Researcher: The target is a gamma-glutamylcyclotransferase AIG2-like domain-containing protein from Cyanophyceae.

Target sequence: MLEKLRVFVYGTLKPGEANYQGYCAAQIINTERAFTFGTLYALPAGYPAMTWGETPVHGYIYEFADPTILIHLDELEDYYPSAPPENNLYNRHQIEVFRYPTSPKRPKDLQSLGYAWAYIMDDHKIQQLGGQLLPDGWWSGCNLTLEINESKLQ

Starting minibinder: SVFKGFNIEKFNELRARALPRLLAYVKEKGIKLTEAKINKGLQKIQAKAVLEPDLSDEEYYKPFVGIFRRLDNLSEDTGQEMVDIVFEEARKL

Here is the predicted structure of the unmutated complex.
Amino acid sequence: MLEKLRVFVYGTLKPGEANYQGYCAAQIINTERAFTFGTLYALPAGYPAMTWGETPVHGYIYEFADPTILIHLDELEDYYPSAPPENNLYNRHQIEVFRYPTSPKRPKDLQSLGYAWAYIMDDHKIQQLGGQLLPDGWWSGCNLTLEINESKLQ
Amino acid sequence: SVFKGFNIEKFNELRARALPRLLAYVKEKGIKLTEAKINKGLQKIQAKAVLEPDLSDEEYYKPFVGIFRRLDNLSEDTGQEMVDIVFEEARKL
């Protein structure tokens, strides 16, 4: 019996971002905008990292019918469950995810969507990688590939 | 190591130099890697170099080969050739 797999995405796996089509689009059976509580950083190398915290981090919750997609996501995020956690760039955690309220005038009525997998980077690694806080809790990479290809090749 | 003294700007320049060469290499070999996957591999290499700055080039080599091989179950020889391209560009900086 295959159980549904739920993943919260906040970075390159979001719709319209670099890894969505290659890893997610064909496999998704449900998508909803959602948020969690953490702290989000932009890394100068052109991707984000979330760590623990109490501020909103915005993204999407995906459901997948085939749990083997997690193998491919782990490869993308360089996560090895048998390795010591300190040796992984990201580690996978179950985190609570919340639905956006239908009215902005009633924001204190948090509706939990339950738990989903998310890839978390430790604070000290984020600092060593030069992470810059994203106070709005939203990351976008929409222009990064063009800048790399055009500005660096001239 | 060849990365001694690299700041974030130098690592970004390394990726910008290496990416088009790696794209040309995989196209020549008929390897179906997207630009996004190759860039992810380069980002992982940068992360390891920044997080473990005291490793020698020899100590970086095998983990870097592993990073590229896992992008698409590539052969050992292919992984090595891709890593060699990265080291060649790093030596120029």
């Amino acid at each position: 019996m295959l159980e549904k797999l739920r993943v919260f995405v906040y970075g390159t796996l979001k719709p319209g971002e670099a890894n969505y089509q290659g890893y997610c689009a064909a496999q998704i059976i449900n998508t909803e905008r959602a948020f969690t509580f953490g702290t989000l950083y932009a890394l100068p190398a052109g991707y984000p990292a979330m760590t623990w915290g109490e501020t909103p981090v915005h993204g999407y919750i995906y459901e997948f019918a085939d749990p083997t997609i997690l193998i491919h996501l782990d490869e993308l995020e360089d996560y090895y469950p048998s390795a010591p956690p300190e040796n992984n760039l990201y580690n996978r955690h179950q985190i609570e995810v919340f639905r956006y309220p239908t009215s902005p005038k009633r924001p204190k009525d948090l509706q939990s969507l339950g738990y989903a997998w998310a890839y978390i980077m430790d604070d000290h690694k984020i600092q060593q990688l030069g992470g810059q806080l994203l106070p709005d809790g939203w990351w976008s990479g929409c222009n990064l590939t063009l800048e790399i290809n055009e500005s660096k090749l001239q | 190591s060849v990365f001694k003294g690299f700041n974030i700007e130098k690592f970004n320049e390394l990726r910008a130099r290496a990416l088009p060469r790696l794209l040309a290499y995989v196209k020549e070999k008929g390897i179906k890697l997207t630009e996004a996957k190759i860039n992810k591999g380069l980002q992982k290499i940068q992360a390891k170099a920044v997080l473990e700055p005291d490793l020698s080039d020899e100590e970086y080599y095998k983990p870097f080969v592993g990073i590229f091989r896992r992008l698409d179950n590539l052969s050992e020889d292919t992984g090595q050739e891709m890593v060699d391209i990265v080291f060649e560009e790093a030596r120029k900086l």

Modeller: All the structures and binding outcomes here are computed rather than measured.

Researcher: Before I order S1Q for the first trial, does it hurt binding?

Modeller: No, it is predicted to help, and it becomes the baseline. Neither serine nor glutamine at the binder's N-terminus keeps steady contact with the target, so the interface doesn't explain the gain.

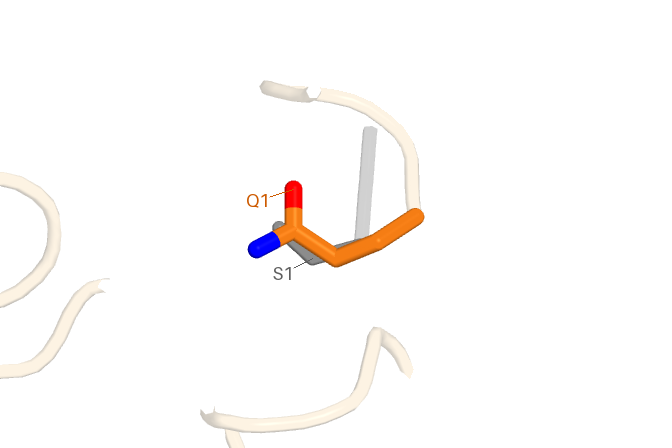
S1Q, with the old side chain gray and the new one orange; target residues, blue in close-ups, are too distant to appear. Here and below, any dashes link polar atoms that lie close in one sampled model; the discussion ignores those that don't recur across predictions.

Researcher: Does L51E make a worse binder than the baseline?

Modeller: Yes, predicted binding is far worse, with no reliable placement on the target. Leu51, in the binder's second helix, rests against the target's Lys125, Gln128 and Leu129. Glutamate probably puts charge where a nonpolar surface is needed. Leucine stays.

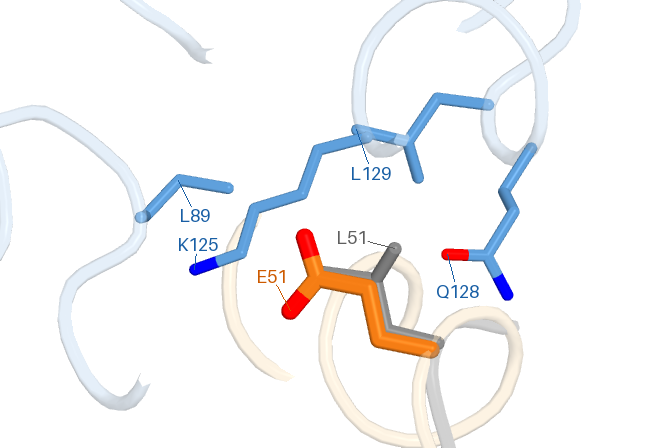
L51E overlaid on the earlier pose, beside target Lys125, Gln128 and Leu129.

Researcher: How would the binder fare with A16D/E35K/A47S?

Modeller: Likely far worse, with no dependable pose, so the baseline stands. Of these binder residues, only Ala47 has a steady partner, the target's Leu89. A polar serine may suit that neighbour poorly, but the charge changes could also contribute.

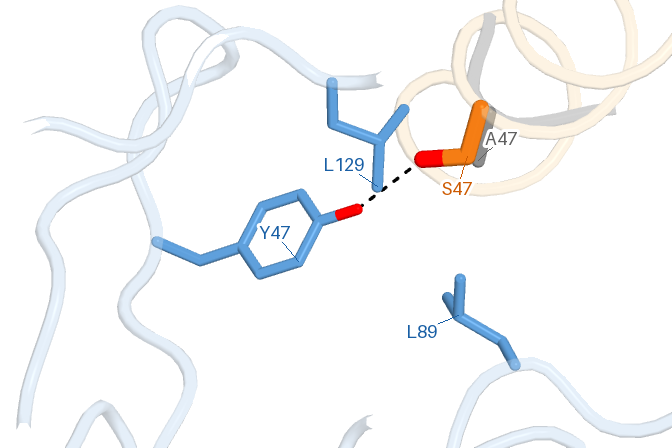
A47S beside target Tyr47, Leu89 and Leu129.

Researcher: Is binding better after N39K/K44R/Q46Y, or not?

Modeller: Better, the prediction says, and all three join the baseline. In the second helix, Lys44 pairs with the target's Asp78 and hydrogen-bonds to its Glu75 backbone; Arg44 instead pairs with Glu77 and lies against Leu89. Tyr46 settles onto target Ala45, which Gln46 only grazes. Position 39 has no steady partner either way.

The pose also shifts. The binder's Ile8 and Phe11 reach Ala45 and its Ala47 reaches Leu129, while its Asn12 loses a hydrogen bond to target Pro44. Added nonpolar contact may help, but no single substitution can take the credit.

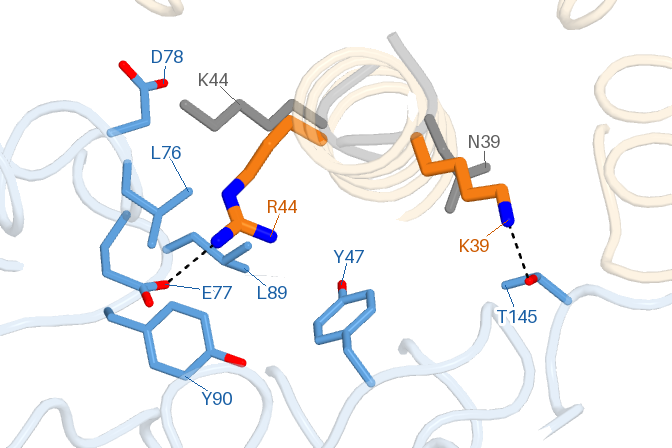
K44R and N39K, with target residues including Glu77, Asp78 and Leu89.

Researcher: Would A36V/Q43W/L51Y be worth keeping?

Modeller: No, predicted binding declines sharply and the pose becomes uncertain. All three enlarge second-helix residues already in contact: Ala36 with target Ala18, Gln43 with Ala45 and Tyr47, and Leu51 with the Leu129 patch. Crowding is plausible, though I can't say where.

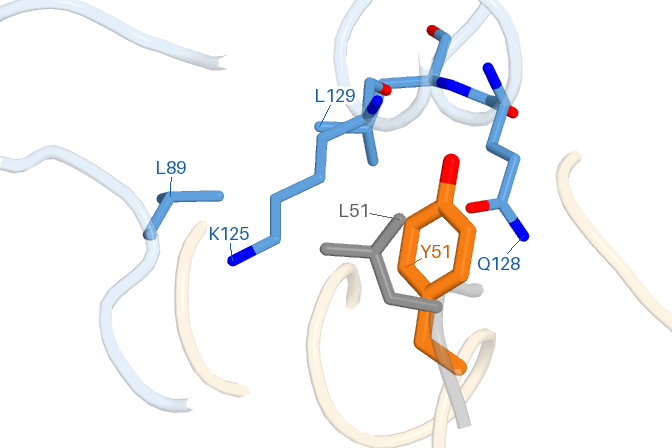
L51Y overlaid on the earlier pose, near target Lys125, Gln128 and Leu129.

Researcher: Is Q43M affinity-enhancing, affinity-reducing or neutral?

Modeller: Affinity-reducing, as modelled. The binder's Gln43 hydrogen-bonds to the target's Ala45 backbone and leans on Tyr47. Methionine keeps Tyr47 and adds Leu89, but cannot supply that bond. Even new backbone hydrogen bonds from binder Lys39 and Lys40 to Tyr47 apparently don't compensate. Glutamine stays.

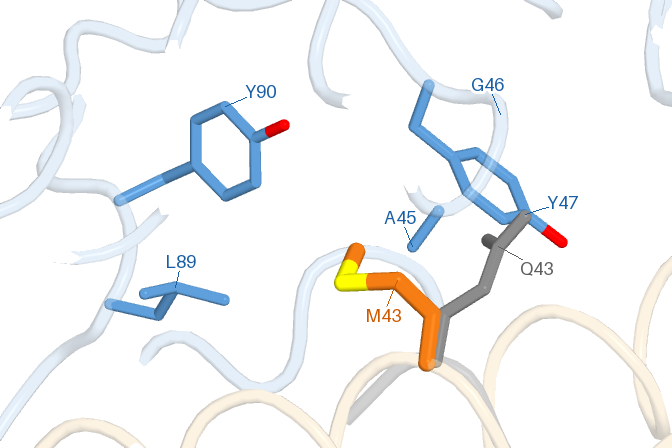
Q43M among target Ala45, Tyr47 and Leu89.

Researcher: Would I be harming binding by ordering K39N?

Modeller: No, it is expected to help, and the baseline takes it. Neither residue holds a steady target contact, so the reason is unclear. Since this restores the starting asparagine, the earlier triple's gain probably comes from K44R, Q46Y or both.

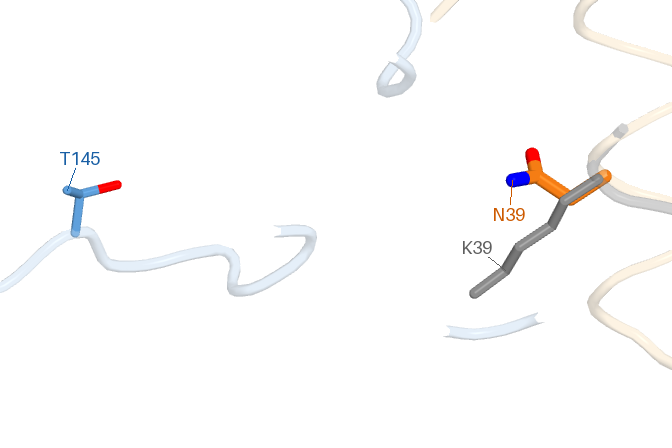
K39N near target Thr145.

Researcher: Is the binder worse after L51K?

Modeller: Yes, far worse in the prediction, which finds no convincing pose. Leucine stays. Both charges have now fared badly beside target Lys125, Gln128 and Leu129, suggesting that losing leucine's nonpolar fit matters more than the sign of the charge.

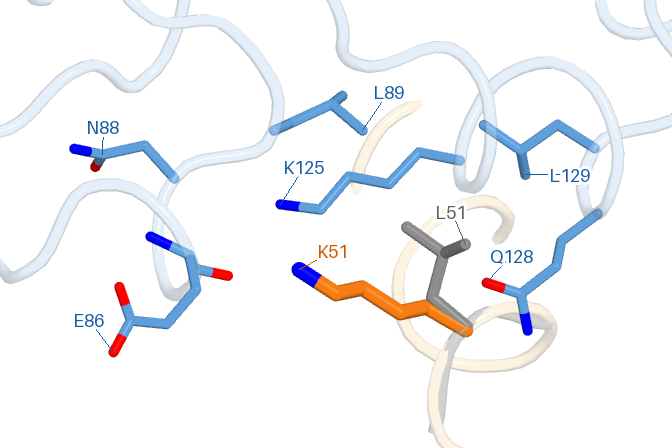
L51K overlaid on the earlier pose, near target Lys125, Gln128 and Leu129.

Researcher: And were it to carry L51D?

Modeller: Likely far worse than the baseline, again without a trustworthy pose, so it is dropped. Aspartate is branched and close to leucine in shape, but charged, which supports the idea that this patch needs a hydrophobic partner.

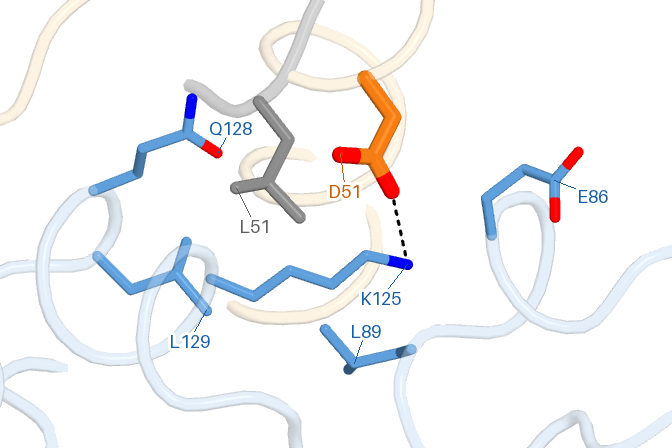
L51D with target Leu89, Lys125, Gln128 and Leu129.

Researcher: Does Y46F improve binding?

Modeller: No, predicted binding is about unchanged, and the baseline keeps tyrosine. Either ring covers target Ala45, so the hydroxyl seems dispensable. Elsewhere, binder Arg44 gains a salt bridge to Asp78, while Arg70 loses its contacts with Glu75 and Tyr79.

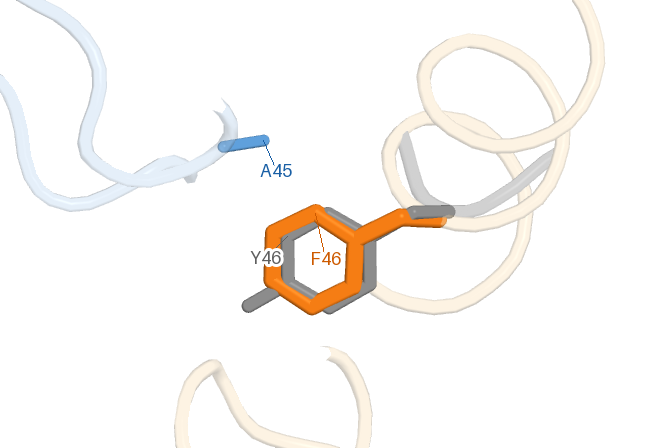
Y46F beside target Ala45.

Researcher: If Y46E were adopted, would it be worth keeping?

Modeller: No, computed binding declines. Glutamate only skims target Ala45. The binder's Ile8 and Phe11 also leave that residue, and Arg15 loses its hydrogen bond there, although Lys40 gains a salt bridge to Asp78. A ring at 46 may help hold this cluster together.

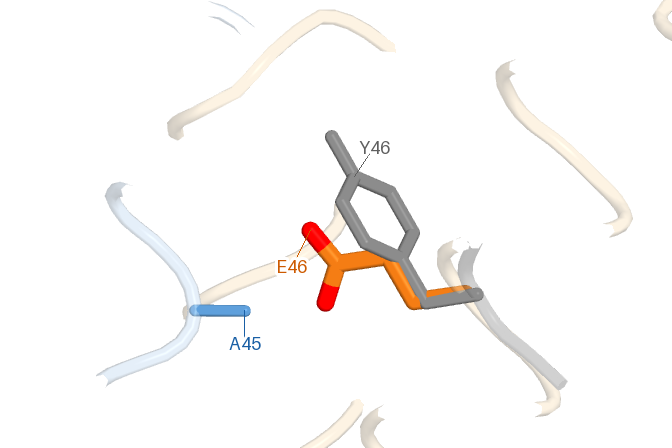
Y46E beside target Ala45.

Researcher: How would you categorise I8F/I67F/R70K?

Modeller: Strongly affinity-reducing in the prediction, so it is set aside. Phe8 keeps the first helix's contacts with target Pro44 and Ala45, and position 67 still just brushes Asp78. In the third helix, Arg70 lies along target Glu75, Asp78 and Tyr80, pairs with Asp78 and hydrogen-bonds to the Tyr79 backbone. Lysine keeps the salt bridge and bonds to Tyr80, but loses the rest. That may be the cost, though the phenylalanines could share the blame.

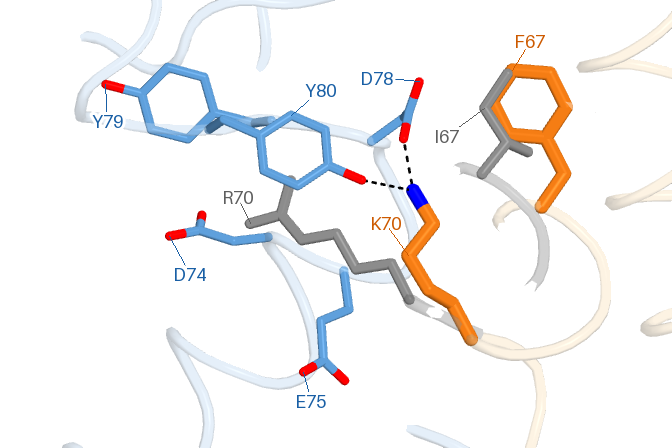
R70K and I67F near target Glu75, Asp78, Tyr79 and Tyr80.

Researcher: Before A36L/R44F/A47L goes on the order sheet, does it hurt binding?

Modeller: Yes, modelled binding suffers badly and no clear pose emerges, so nothing carries forward. Phenylalanine cannot reproduce Arg44's salt bridge to target Glu77, and the leucines may overfill the spaces beside target Ala18, Leu89 and Leu129. These effects can't be separated.

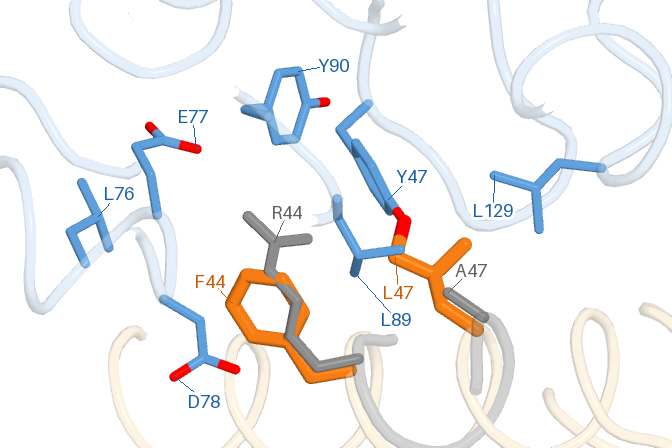
R44F and A47L near target Glu77, Leu89 and Leu129.

Researcher: Does F11Y/A36N/Q43S leave a worse binder than the baseline?

Modeller: Yes, it is predicted to bind worse, and the baseline holds. Tyr11 still meets target Ala45, and Asn36 trades contact with Ala18 for a hydrogen bond to Asn19. Ser43 keeps Tyr47 but loses the bond to the Ala45 backbone, as does binder Arg15. That echoes Q43M without isolating the cause.

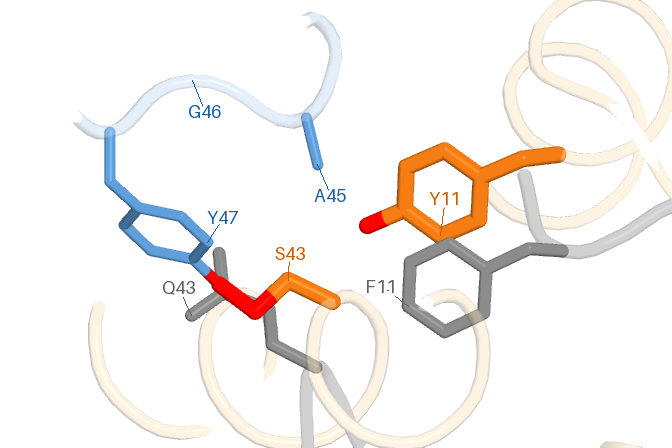
Q43S and F11Y beside target Ala45, Gly46 and Tyr47.

Researcher: How would Q43R/A47T/D54N fare?

Modeller: Likely far worse, so it isn't kept. Arg43 touches target Ala45 but loses the backbone bond and the Tyr47 contact. Thr47 retains Leu89 and Leu129 and adds a hydrogen bond to target Tyr47, while loop position 54 stays without a steady partner. Binder Phe11 and Arg15 also lose their Ala45 contacts, so disruption there is a plausible cause.

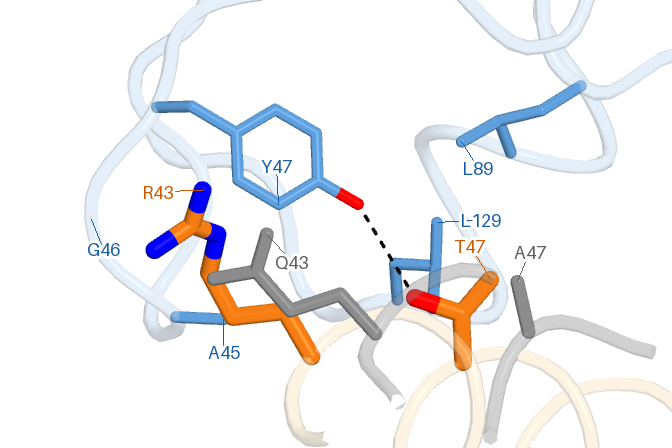
A47T and Q43R with target Ala45, Tyr47, Leu89 and Leu129.

Researcher: Is binding better after R70Y, or not?

Modeller: Not better; it is predicted to be worse, and arginine stays. Tyrosine meets only target Tyr80, giving up the Asp78 salt bridge, the Tyr79 backbone bond and the Glu75 contact. Arginine's reach, charge and multiple donors seem better matched to this acidic stretch.

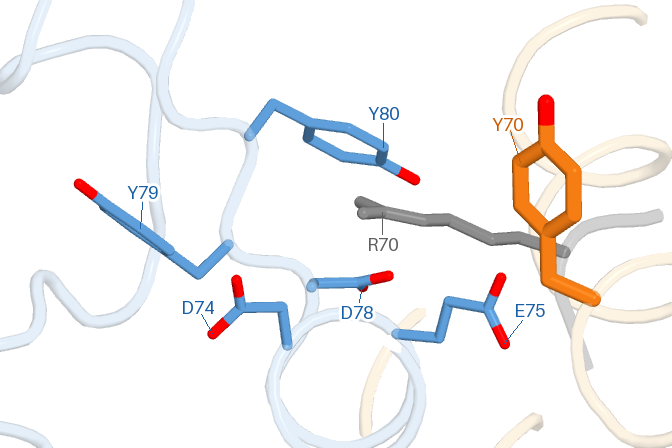
R70Y near target Glu75, Asp78, Tyr79 and Tyr80.

Researcher: Which design is best overall?

Modeller: The one carrying S1Q/K44R/Q46Y, predicted to bind far better than the start, with a confidently modelled interface.

Final sequence: QVFKGFNIEKFNELRARALPRLLAYVKEKGIKLTEAKINKGLQRIYAKAVLEPDLSDEEYYKPFVGIFRRLDNLSEDTGQEMVDIVFEEARKL

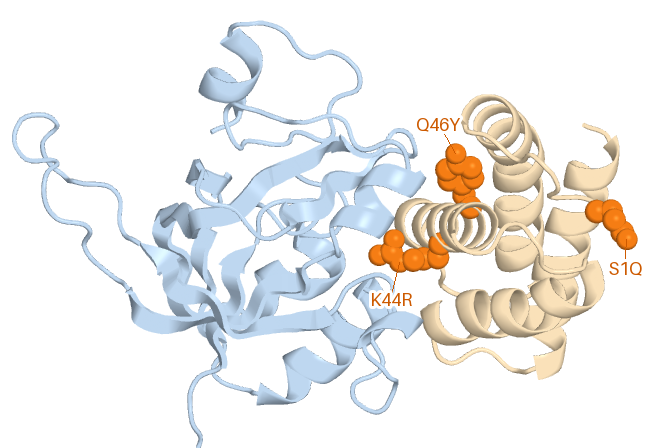
The final complex, target pale blue and binder pale orange, with side chains that differ from the start as orange spheres.

Researcher: What does this target want from a binder?

Modeller: The predictions favor nonpolar cover for the target's Leu129 patch, from binder Leu51, Val50 and Ala47. Around target Ala45, they favor Ile8, Phe11 and an aromatic ring at 46, with Gln43 and Arg15 hydrogen-bonding to its backbone. At the acidic stretch, they favor basic side chains: Lys40 and Arg44 for Glu77, and Arg70 for Asp78. Several of these positions are supported only by their modelled contacts.

They disfavor charge at 51, glutamate at 46, and replacing Gln43 or Arg70. Bulk at 36 and 47 also looks risky, though that evidence comes only from combined substitutions.